Q: The target is UPF0102 protein ENI06_12515, from Spirochaetales.

Target sequence: MNRKGREGEAAAVKYLERNGYKVVERNFHCRRGEVDIIVRKNEELVFVEVKNWDALTIDSIEHSLNSLKKQRIIGTANYFIHCHPELKESRIRFDLIFIHGELSEIDHIENAFNGVN

Starting nanobody: QVQLQESGGGLVQAGESLRLSCAASGGNFNILNLGWFRQAPGKEREFVASISRYGRTKYAMDFVKGRFTISRDNSKNTLYLQMNSLKPEDTAVYYCAAAYLSRGLENEADYHYWGQGTQVTVSS

This is the structural model for those sequences.
Amino acid sequence: MNRKGREGEAAAVKYLERNGYKVVERNFHCRRGEVDIIVRKNEELVFVEVKNWDALTIDSIEHSLNSLKKQRIIGTANYFIHCHPELKESRIRFDLIFIHGELSEIDHIENAFNGVN
Amino acid sequence: QVQLQESGGGLVQAGESLRLSCAASGGNFNILNLGWFRQAPGKEREFVASISRYGRTKYAMDFVKGRFTISRDNSKNTLYLQMNSLKPEDTAVYYCAAAYLSRGLENEADYHYWGQGTQVTVSS
């Protein structure tokens, strides 16, 4: 991950902490895929993908939302829970965060992958 | 690609009501923020109303004092504009628009997808 991506992820973490989320893991990788940020709040375990809006095209946004990325994120989440049995009672949620405007603008989309039929 | 198609425009008399629809296809409707704009002949396109992916609404202040209601039906991938107590100055082409970011939503530049428009004409 380059410097710009690390700065965007850090901004997303600060946003999430301000909104009552507790960070569980960052930059989790496994054979099934990767997830930028894993947080929890209440009984939810939330897998978060962070995107830099200034670098995105509309086509790349739609690929991120409709492609095999969804399957890989679900597989990664299942593997993560397998490795952390203390979290097995958690409800799983998948969120998307757009970072924009030199890291000053954050658009948080909750349940981003539940809206795909 | 998200495609947007307006319908429901037409000719009505002042004081009547009209409901515009905007059908969306392609993409993920549930995460889109949506808006209505209008353009009268010889004028710039202006903001009418917006509704975020979470249902939060905004209205152009002066001309929507309880006359217009924006809504969305995610099960039908459709955006609506209910227009009551129509006046001749409401005559315009009405456009629906969609955006991924939630900020602003009052400016044309915030929106990435646009419909072709539907004509609303209000006669006295």
């Amino acid at each position: 991950m380059n410097r710009k991506g690390r700065e965007g992820e850090a901004a997303a973490v600060k946003y999430l902490e301000r909104n009552g989320y507790k960070v569980v893991e960052r930059n989790f990788h496994c054979r099934r895929g990767e997830v930028d940020i894993i947080v929890r709040k209440n009984e939810e375990l939330v897998f978060v993908e962070v995107k830099n809006w200034d670098a995105l095209t509309i086509d790349s946004i739609e690929h991120s939302l409709n492609s095999l990325k969804k399957q890989r994120i679900i597989g990664t989440a299942n593997y993560f829970i397998h490795c952390h049995p203390e979290l097995k009672e958690s409800r799983i949620r998948f969120d998307l965060i757009f970072i924009h405007g030199e890291l000053s603008e954050i658009d948080h989309i909750e349940n981003a992958f539940n809206g795909v039929n | 690609q998200v495609q947007l198609q307006e319908s429901g425009g037409g000719l009505v008399q002042a004081g009547e009501s009209l409901r515009l629809s905007c059908a969306a296809s392609g993409g993920n409707f549930n995460i889109l923020n949506l808006g209505w704009f209008r353009q009268a002949p010889g004028k710039e396109r202006e903001f009418v109303a917006s509704i975020s992916r979470y249902g939060r609404t905004k209205y152009a202040m002066d001309f929507v004092k309880g006359r217009f209601t924006i809504s969305r039906d995610n099960s039908k991938n459709t955006l609506y504009l209910q227009m009551n107590s129509l006046k001749p100055e409401d005559t315009a082409v009405y456009y629906c628009a969609a955006a991924y970011l939630s900020r602003g939503l009052e400016n044309e530049a915030d929106y990435h997808y646009w419909g072709q428009g539907t004509q609303v004409t209000v006669s006295s």

A: Every structure and binding effect here is computed rather than measured.

Q: With residues numbered sequentially along each chain, assess whether the binder mutations I31M/Y100D damage binding.

A: They do; predicted binding suffers. In CDR1, Ile31 rests against the target's Leu65, Ile109 and Ala112. In CDR3, Tyr100 contacts the target's Trp53, Ile58 and Ile61 and hydrogen-bonds to Glu62. The mutant has no reliable pose. Aspartate may suit that greasy, acid-edged patch poorly, but the two effects cannot be separated.

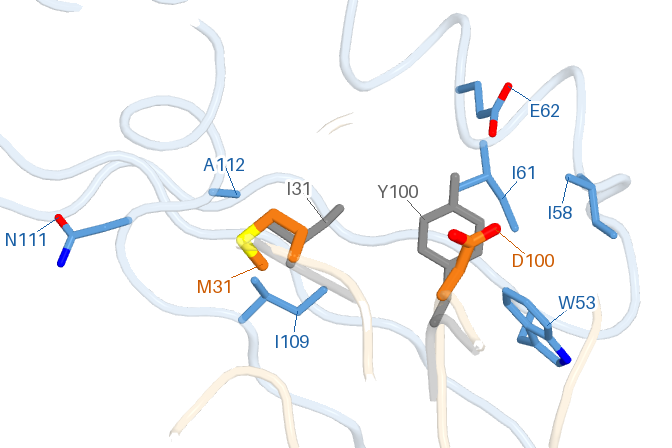
I31M/Y100D overlaid on the earlier pose near target Trp53, Glu62 and Ile109, with old side chains gray, new ones orange and target residues blue. Each close-up shows one of several predicted models, with close polar atoms joined by dashes; the text counts only contacts that most of the models share.

Q: What's the binding verdict on R53T/L101Y?

A: Unfavorable: weaker predicted binding. Arg53 in CDR2 forms a salt bridge with the target's Asp107 and touches Ile109, while Leu101 in CDR3 nestles against the target's Trp53, Phe98 and His100. The mutant's placement is uncertain. The lost charge, the bulkier polar ring or both could be responsible.

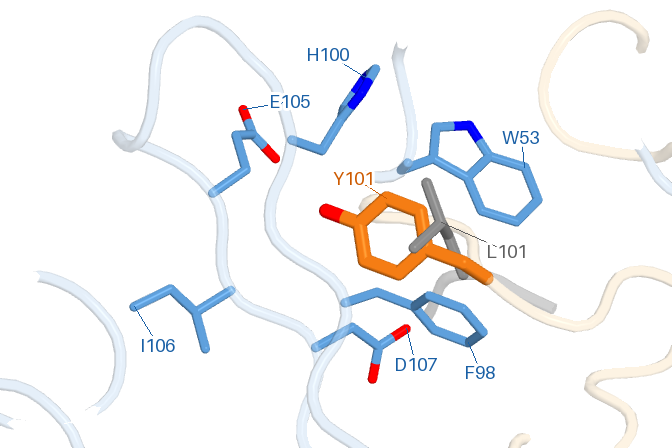
L101Y overlaid on the earlier pose, beside target Trp53, Phe98 and His100.

Q: Y100N would impair recognition of the target. True?

A: True, predicted recognition is impaired. No dependable pose emerges, and this time the binder's Tyr100 is the only residue changed. Asparagine can hydrogen-bond, but probably lacks the reach and nonpolar surface to span the target's Trp53, Ile58 and Glu62.

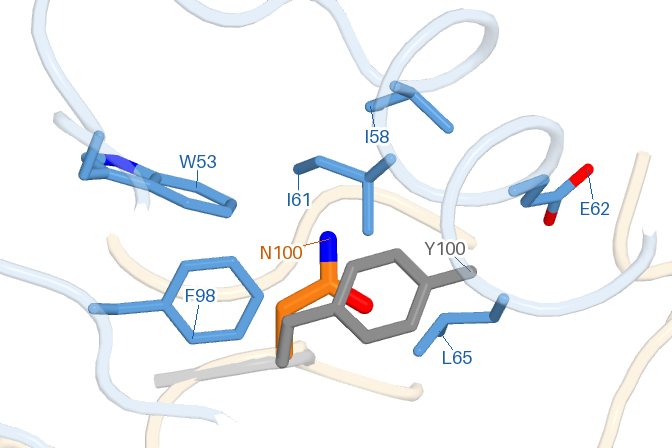
Y100N overlaid on the earlier pose, near target Trp53, Ile58 and Glu62.

Q: Any binding benefit from S102G?

A: None; it is a predicted liability. Ser102 in CDR3 hydrogen-bonds to the target's Asp107 through both backbone and side chain. Glycine removes the hydroxyl and may loosen the loop, which could explain why the mutant finds no convincing pose.

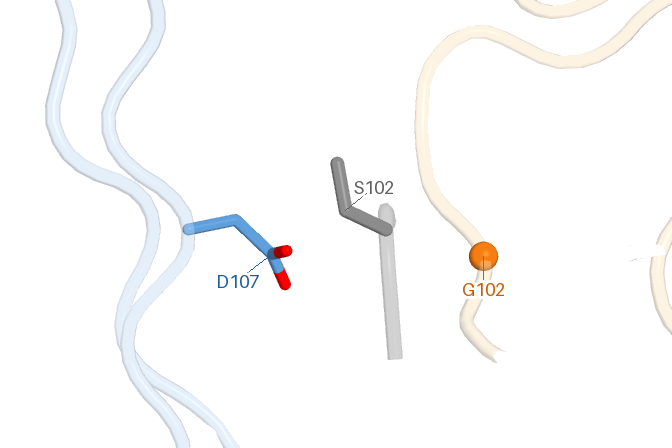
S102G beside target Asp107.

Q: Is the S102Y mutant a poorer binder than the incumbent?

A: Yes, it is predicted to be poorer, and its pose is unresolved. Tyrosine has a hydroxyl, but holds it much farther out. Together with glycine, this suggests that the target's Asp107 favors a short hydrogen-bond donor.

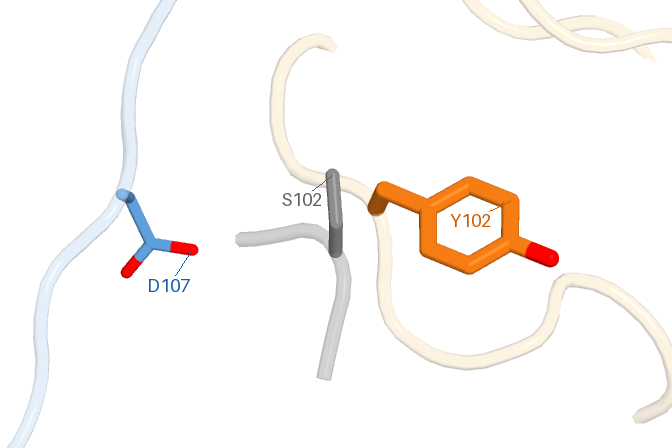
S102Y beside target Asp107.

Q: If D110R went into the binder, would the complex be more or less stable?

A: More stable, by prediction, so this mutant becomes the incumbent. Neither residue at this CDR3 position touches the target consistently, and the binder's Arg103 loses its salt bridge to target Glu105. The contacts don't explain the gain, though reversing a negative charge may suit this acidic face.

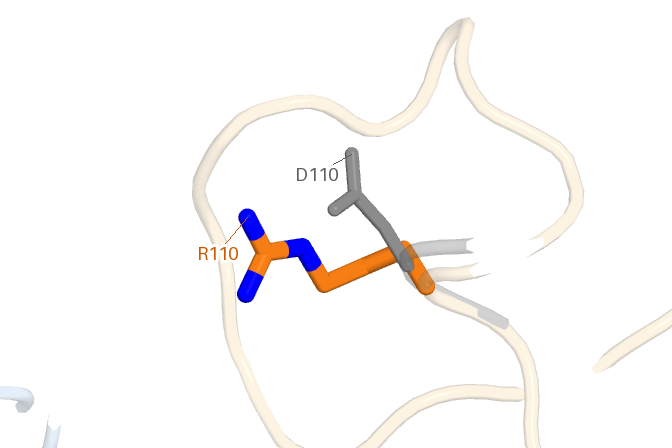
D110R, with no target residue close enough to draw.

Q: Assess whether N30G/L101F/Y113R damages binding.

A: It doesn't; predicted binding improves, and all three mutations carry forward. In CDR1, Gly30 gives up asparagine's hydrogen bond to the backbone of target Asn114. Phe101 keeps contact with the target's Trp53 and His100, but not Phe98. In CDR3, Tyr113 touches and hydrogen-bonds to the target's Glu62, whereas Arg113 forms salt bridges with both Asp59 and Glu62. The binder's Arg110 also gains a salt bridge to target Glu105, and Tyr100 re-engages Glu62. Charge pairing is a plausible cause, but this mutant alone cannot assign credit.

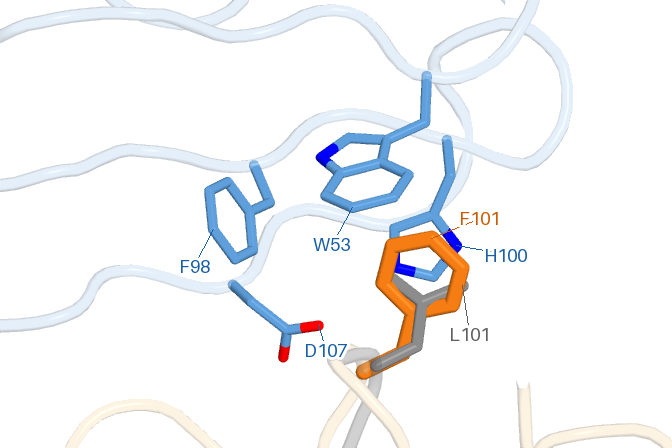
L101F among target Trp53, Phe98, His100 and Asp107.

Q: What's the binding verdict on R113L?

A: Strongly unfavorable: much weaker predicted binding, with no trustworthy pose. Arginine pairs with the helical Asp59 and Glu62 of the target. Leucine offers those carboxylates neither charge nor hydrogen bonds, which likely accounts for the drop.

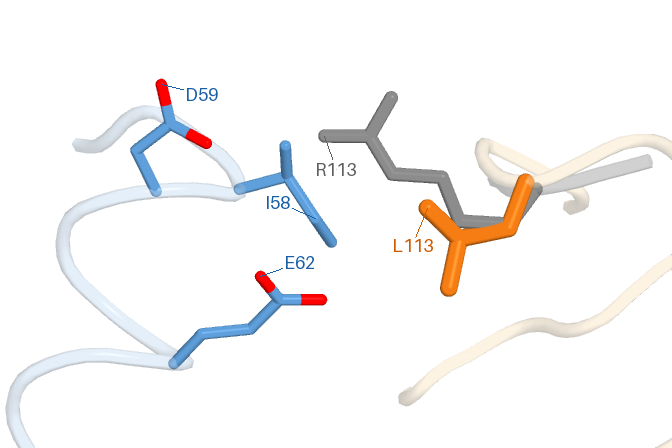
R113L near target Ile58, Asp59 and Glu62.

Q: I31T/F101I would impair recognition. True?

A: True, and severely so in the prediction. The incumbent's Ile31 leans on the target's Ile109, and its Phe101 on Trp53 and His100; the mutant cannot be placed reliably. Threonine adds polarity and isoleucine branches close to the backbone, so either might spoil a nonpolar fit.

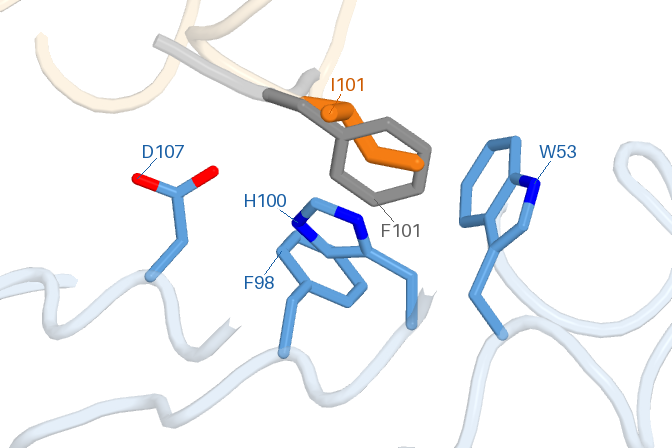
F101I near target Trp53, Phe98 and His100.

Q: Any binding benefit from I31S?

A: None; it is a large predicted liability. Changing this CDR1 residue alone leaves the pose undetermined. Small, polar serine probably cannot cover the nonpolar surface around the target's Ile109 as isoleucine does.

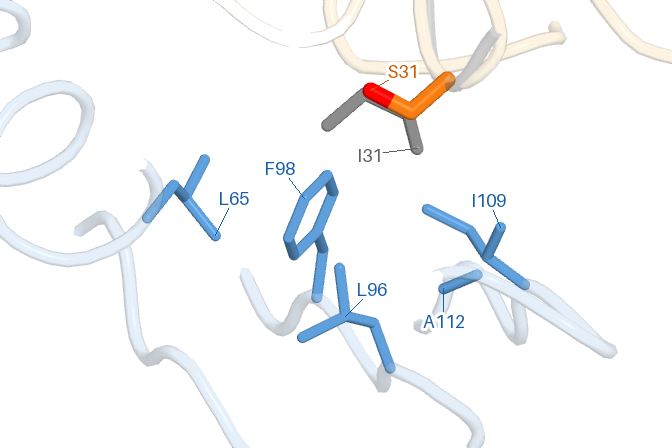
I31S overlaid on the earlier pose, near target Leu65, Ile109 and Ala112.

Q: Is the R113Y mutant a poorer binder than the incumbent?

A: Yes, a poorer one in the model. The restored tyrosine touches the target's Ile58 and Glu62 and hydrogen-bonds to the latter, but both salt bridges vanish. The binder's Tyr100 also lets go of Glu62, while Arg103 gains a hydrogen bond to the backbone of target Ile106. The acidic pair appears to prefer a positive charge, then a neutral donor, then plain hydrocarbon.

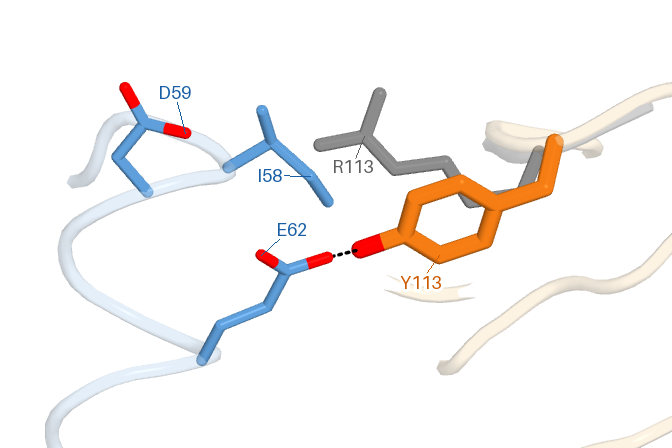
R113Y near target Ile58, Asp59 and Glu62.

Q: With F101L, would the complex be more or less stable?

A: About equally stable, as computed, and the incumbent keeps phenylalanine. Both side chains meet the target's Trp53 and His100, and leucine also reaches Phe98. An aromatic ring seems unnecessary here, so L101F probably did not drive the earlier gain.

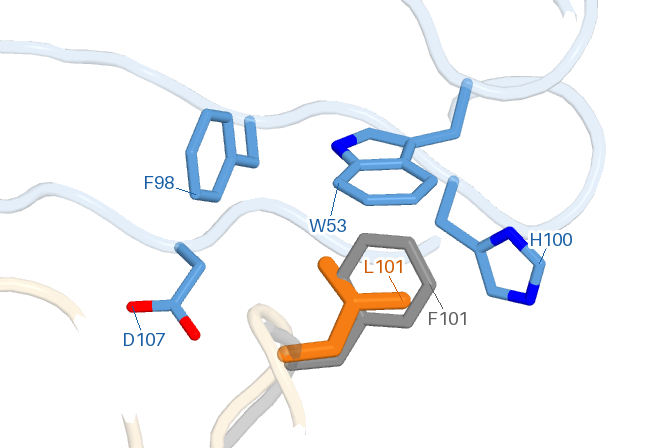
F101L among target Trp53, Phe98 and His100.

Q: Assess whether E106Y damages binding.

A: It doesn't; predicted binding improves, making this the incumbent. Neither side chain at this CDR3 position makes lasting contact with the target, and the binder's Tyr54 loses a hydrogen bond to the backbone of target His108. The contacts offer no explanation, although shedding another negative charge might help.

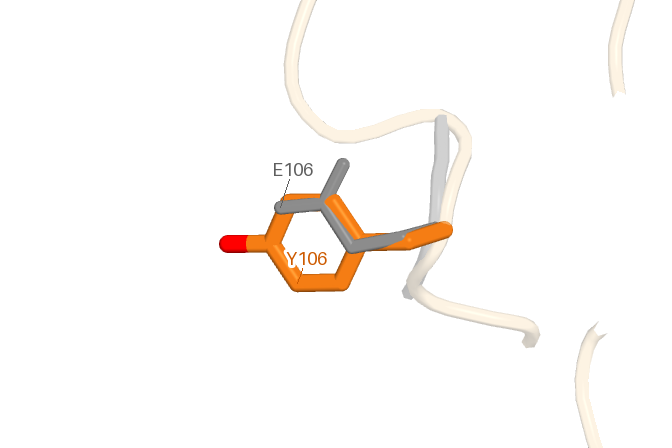
E106Y, with no target residue close enough to draw.

Q: What's the binding verdict on N28M/A99S?

A: Favorable: stronger predicted binding, and both mutations are kept. In CDR1, Asn28 hydrogen-bonds to the backbone of the target's Ala112, whereas Met28 lies against Phe113 in the same loop. Position 99 in CDR3 has no persistent target contact as alanine or serine. Flexible, nonpolar methionine suits an aromatic neighbor, but its share of the gain is unknown.

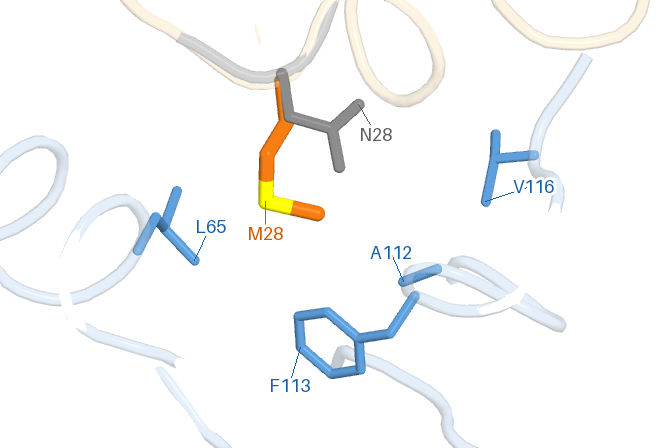
N28M near target Leu65, Ala112, Phe113 and Val116.

Q: F101L/R110D/R113Y would impair recognition. True?

A: True, predicted recognition is greatly impaired. Leu101 adds contact with the target's Phe98, but Asp110 loses the salt bridge to Glu105, and Tyr113 trades those to Asp59 and Glu62 for a hydrogen bond to Glu62. Elsewhere, the binder's Val2, Arg53 and Tyr54 lose contacts with target Glu62, Asp107 and Glu110, respectively, while Tyr100 picks up Leu65. Since F101L alone is neutral, the lost arginines are the likelier cause.

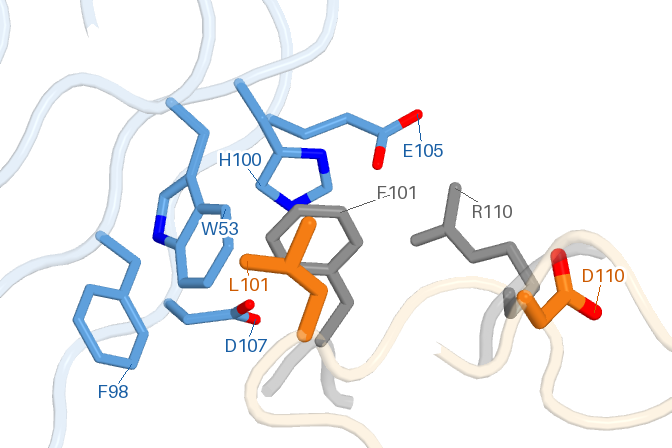
F101L and R110D near target Trp53, His100, Glu105 and Asp107.

Q: Any binding benefit from Y100I?

A: None; it is a major predicted liability. The binder's Tyr100 contacts the target's Trp53, Phe98 and Glu62, hydrogen-bonding to the last. Isoleucine touches Trp53, Ile61 and Phe98 but misses Glu62. The pose shifts: framework Val2 leaves Glu62, and the binder's Met28 moves there from Phe113. With the asparagine result, this suggests that the site needs both tyrosine's ring and its hydroxyl.

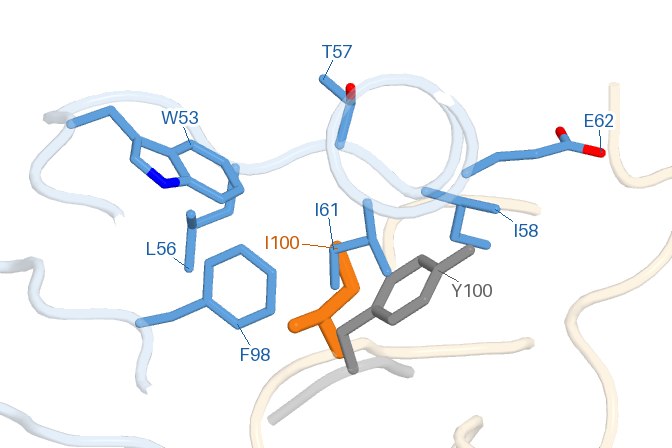
Y100I among target Trp53, Ile61, Glu62 and Phe98.

Q: Which design comes out best?

A: The one carrying N28M/N30G/A99S/L101F/E106Y/D110R/Y113R. It is predicted to bind far better than the starting nanobody, with a confidently modelled interface.

Final sequence: QVQLQESGGGLVQAGESLRLSCAASGGMFGILNLGWFRQAPGKEREFVASISRYGRTKYAMDFVKGRFTISRDNSKNTLYLQMNSLKPEDTAVYYCAASYFSRGLYNEARYHRWGQGTQVTVSS

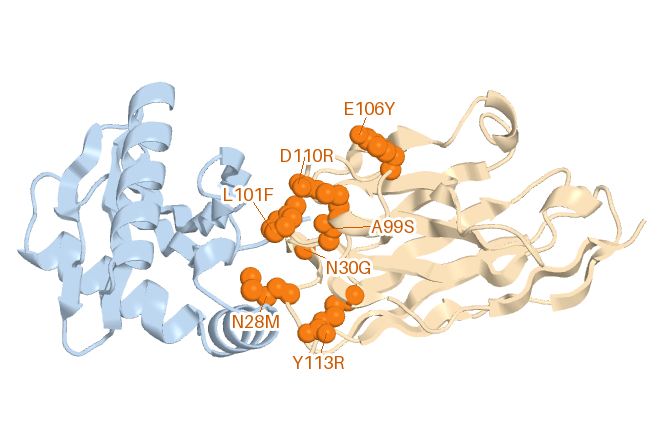
The final complex, with the target pale blue, the binder pale orange and side chains that differ from the start as orange spheres.

Q: What does this target want from a binder?

A: The predictions favor nonpolar packing bordered by positive charge. CDR3 carries most of the interface: Tyr100 spans the target's Trp53, Phe98 and Glu62, phenylalanine or leucine at 101 covers Trp53 and His100, and small Ser102 hydrogen-bonds to Asp107. In CDR1, Ile31 supplies a hydrophobic side chain for the target's Ile109. Met28 meets target Phe113, though it is never tested alone.

Around that core, the binder's Arg113 pairs with target Asp59 and Glu62, Arg103 and Arg110 with Glu105, and Arg53 with Asp107. The predictions argue against acids at binder positions 106 and 110, a neutral residue at 113, a small polar one at 31, glycine or a bulky ring at 102, and replacing Tyr100 with a side chain that is only polar or only greasy.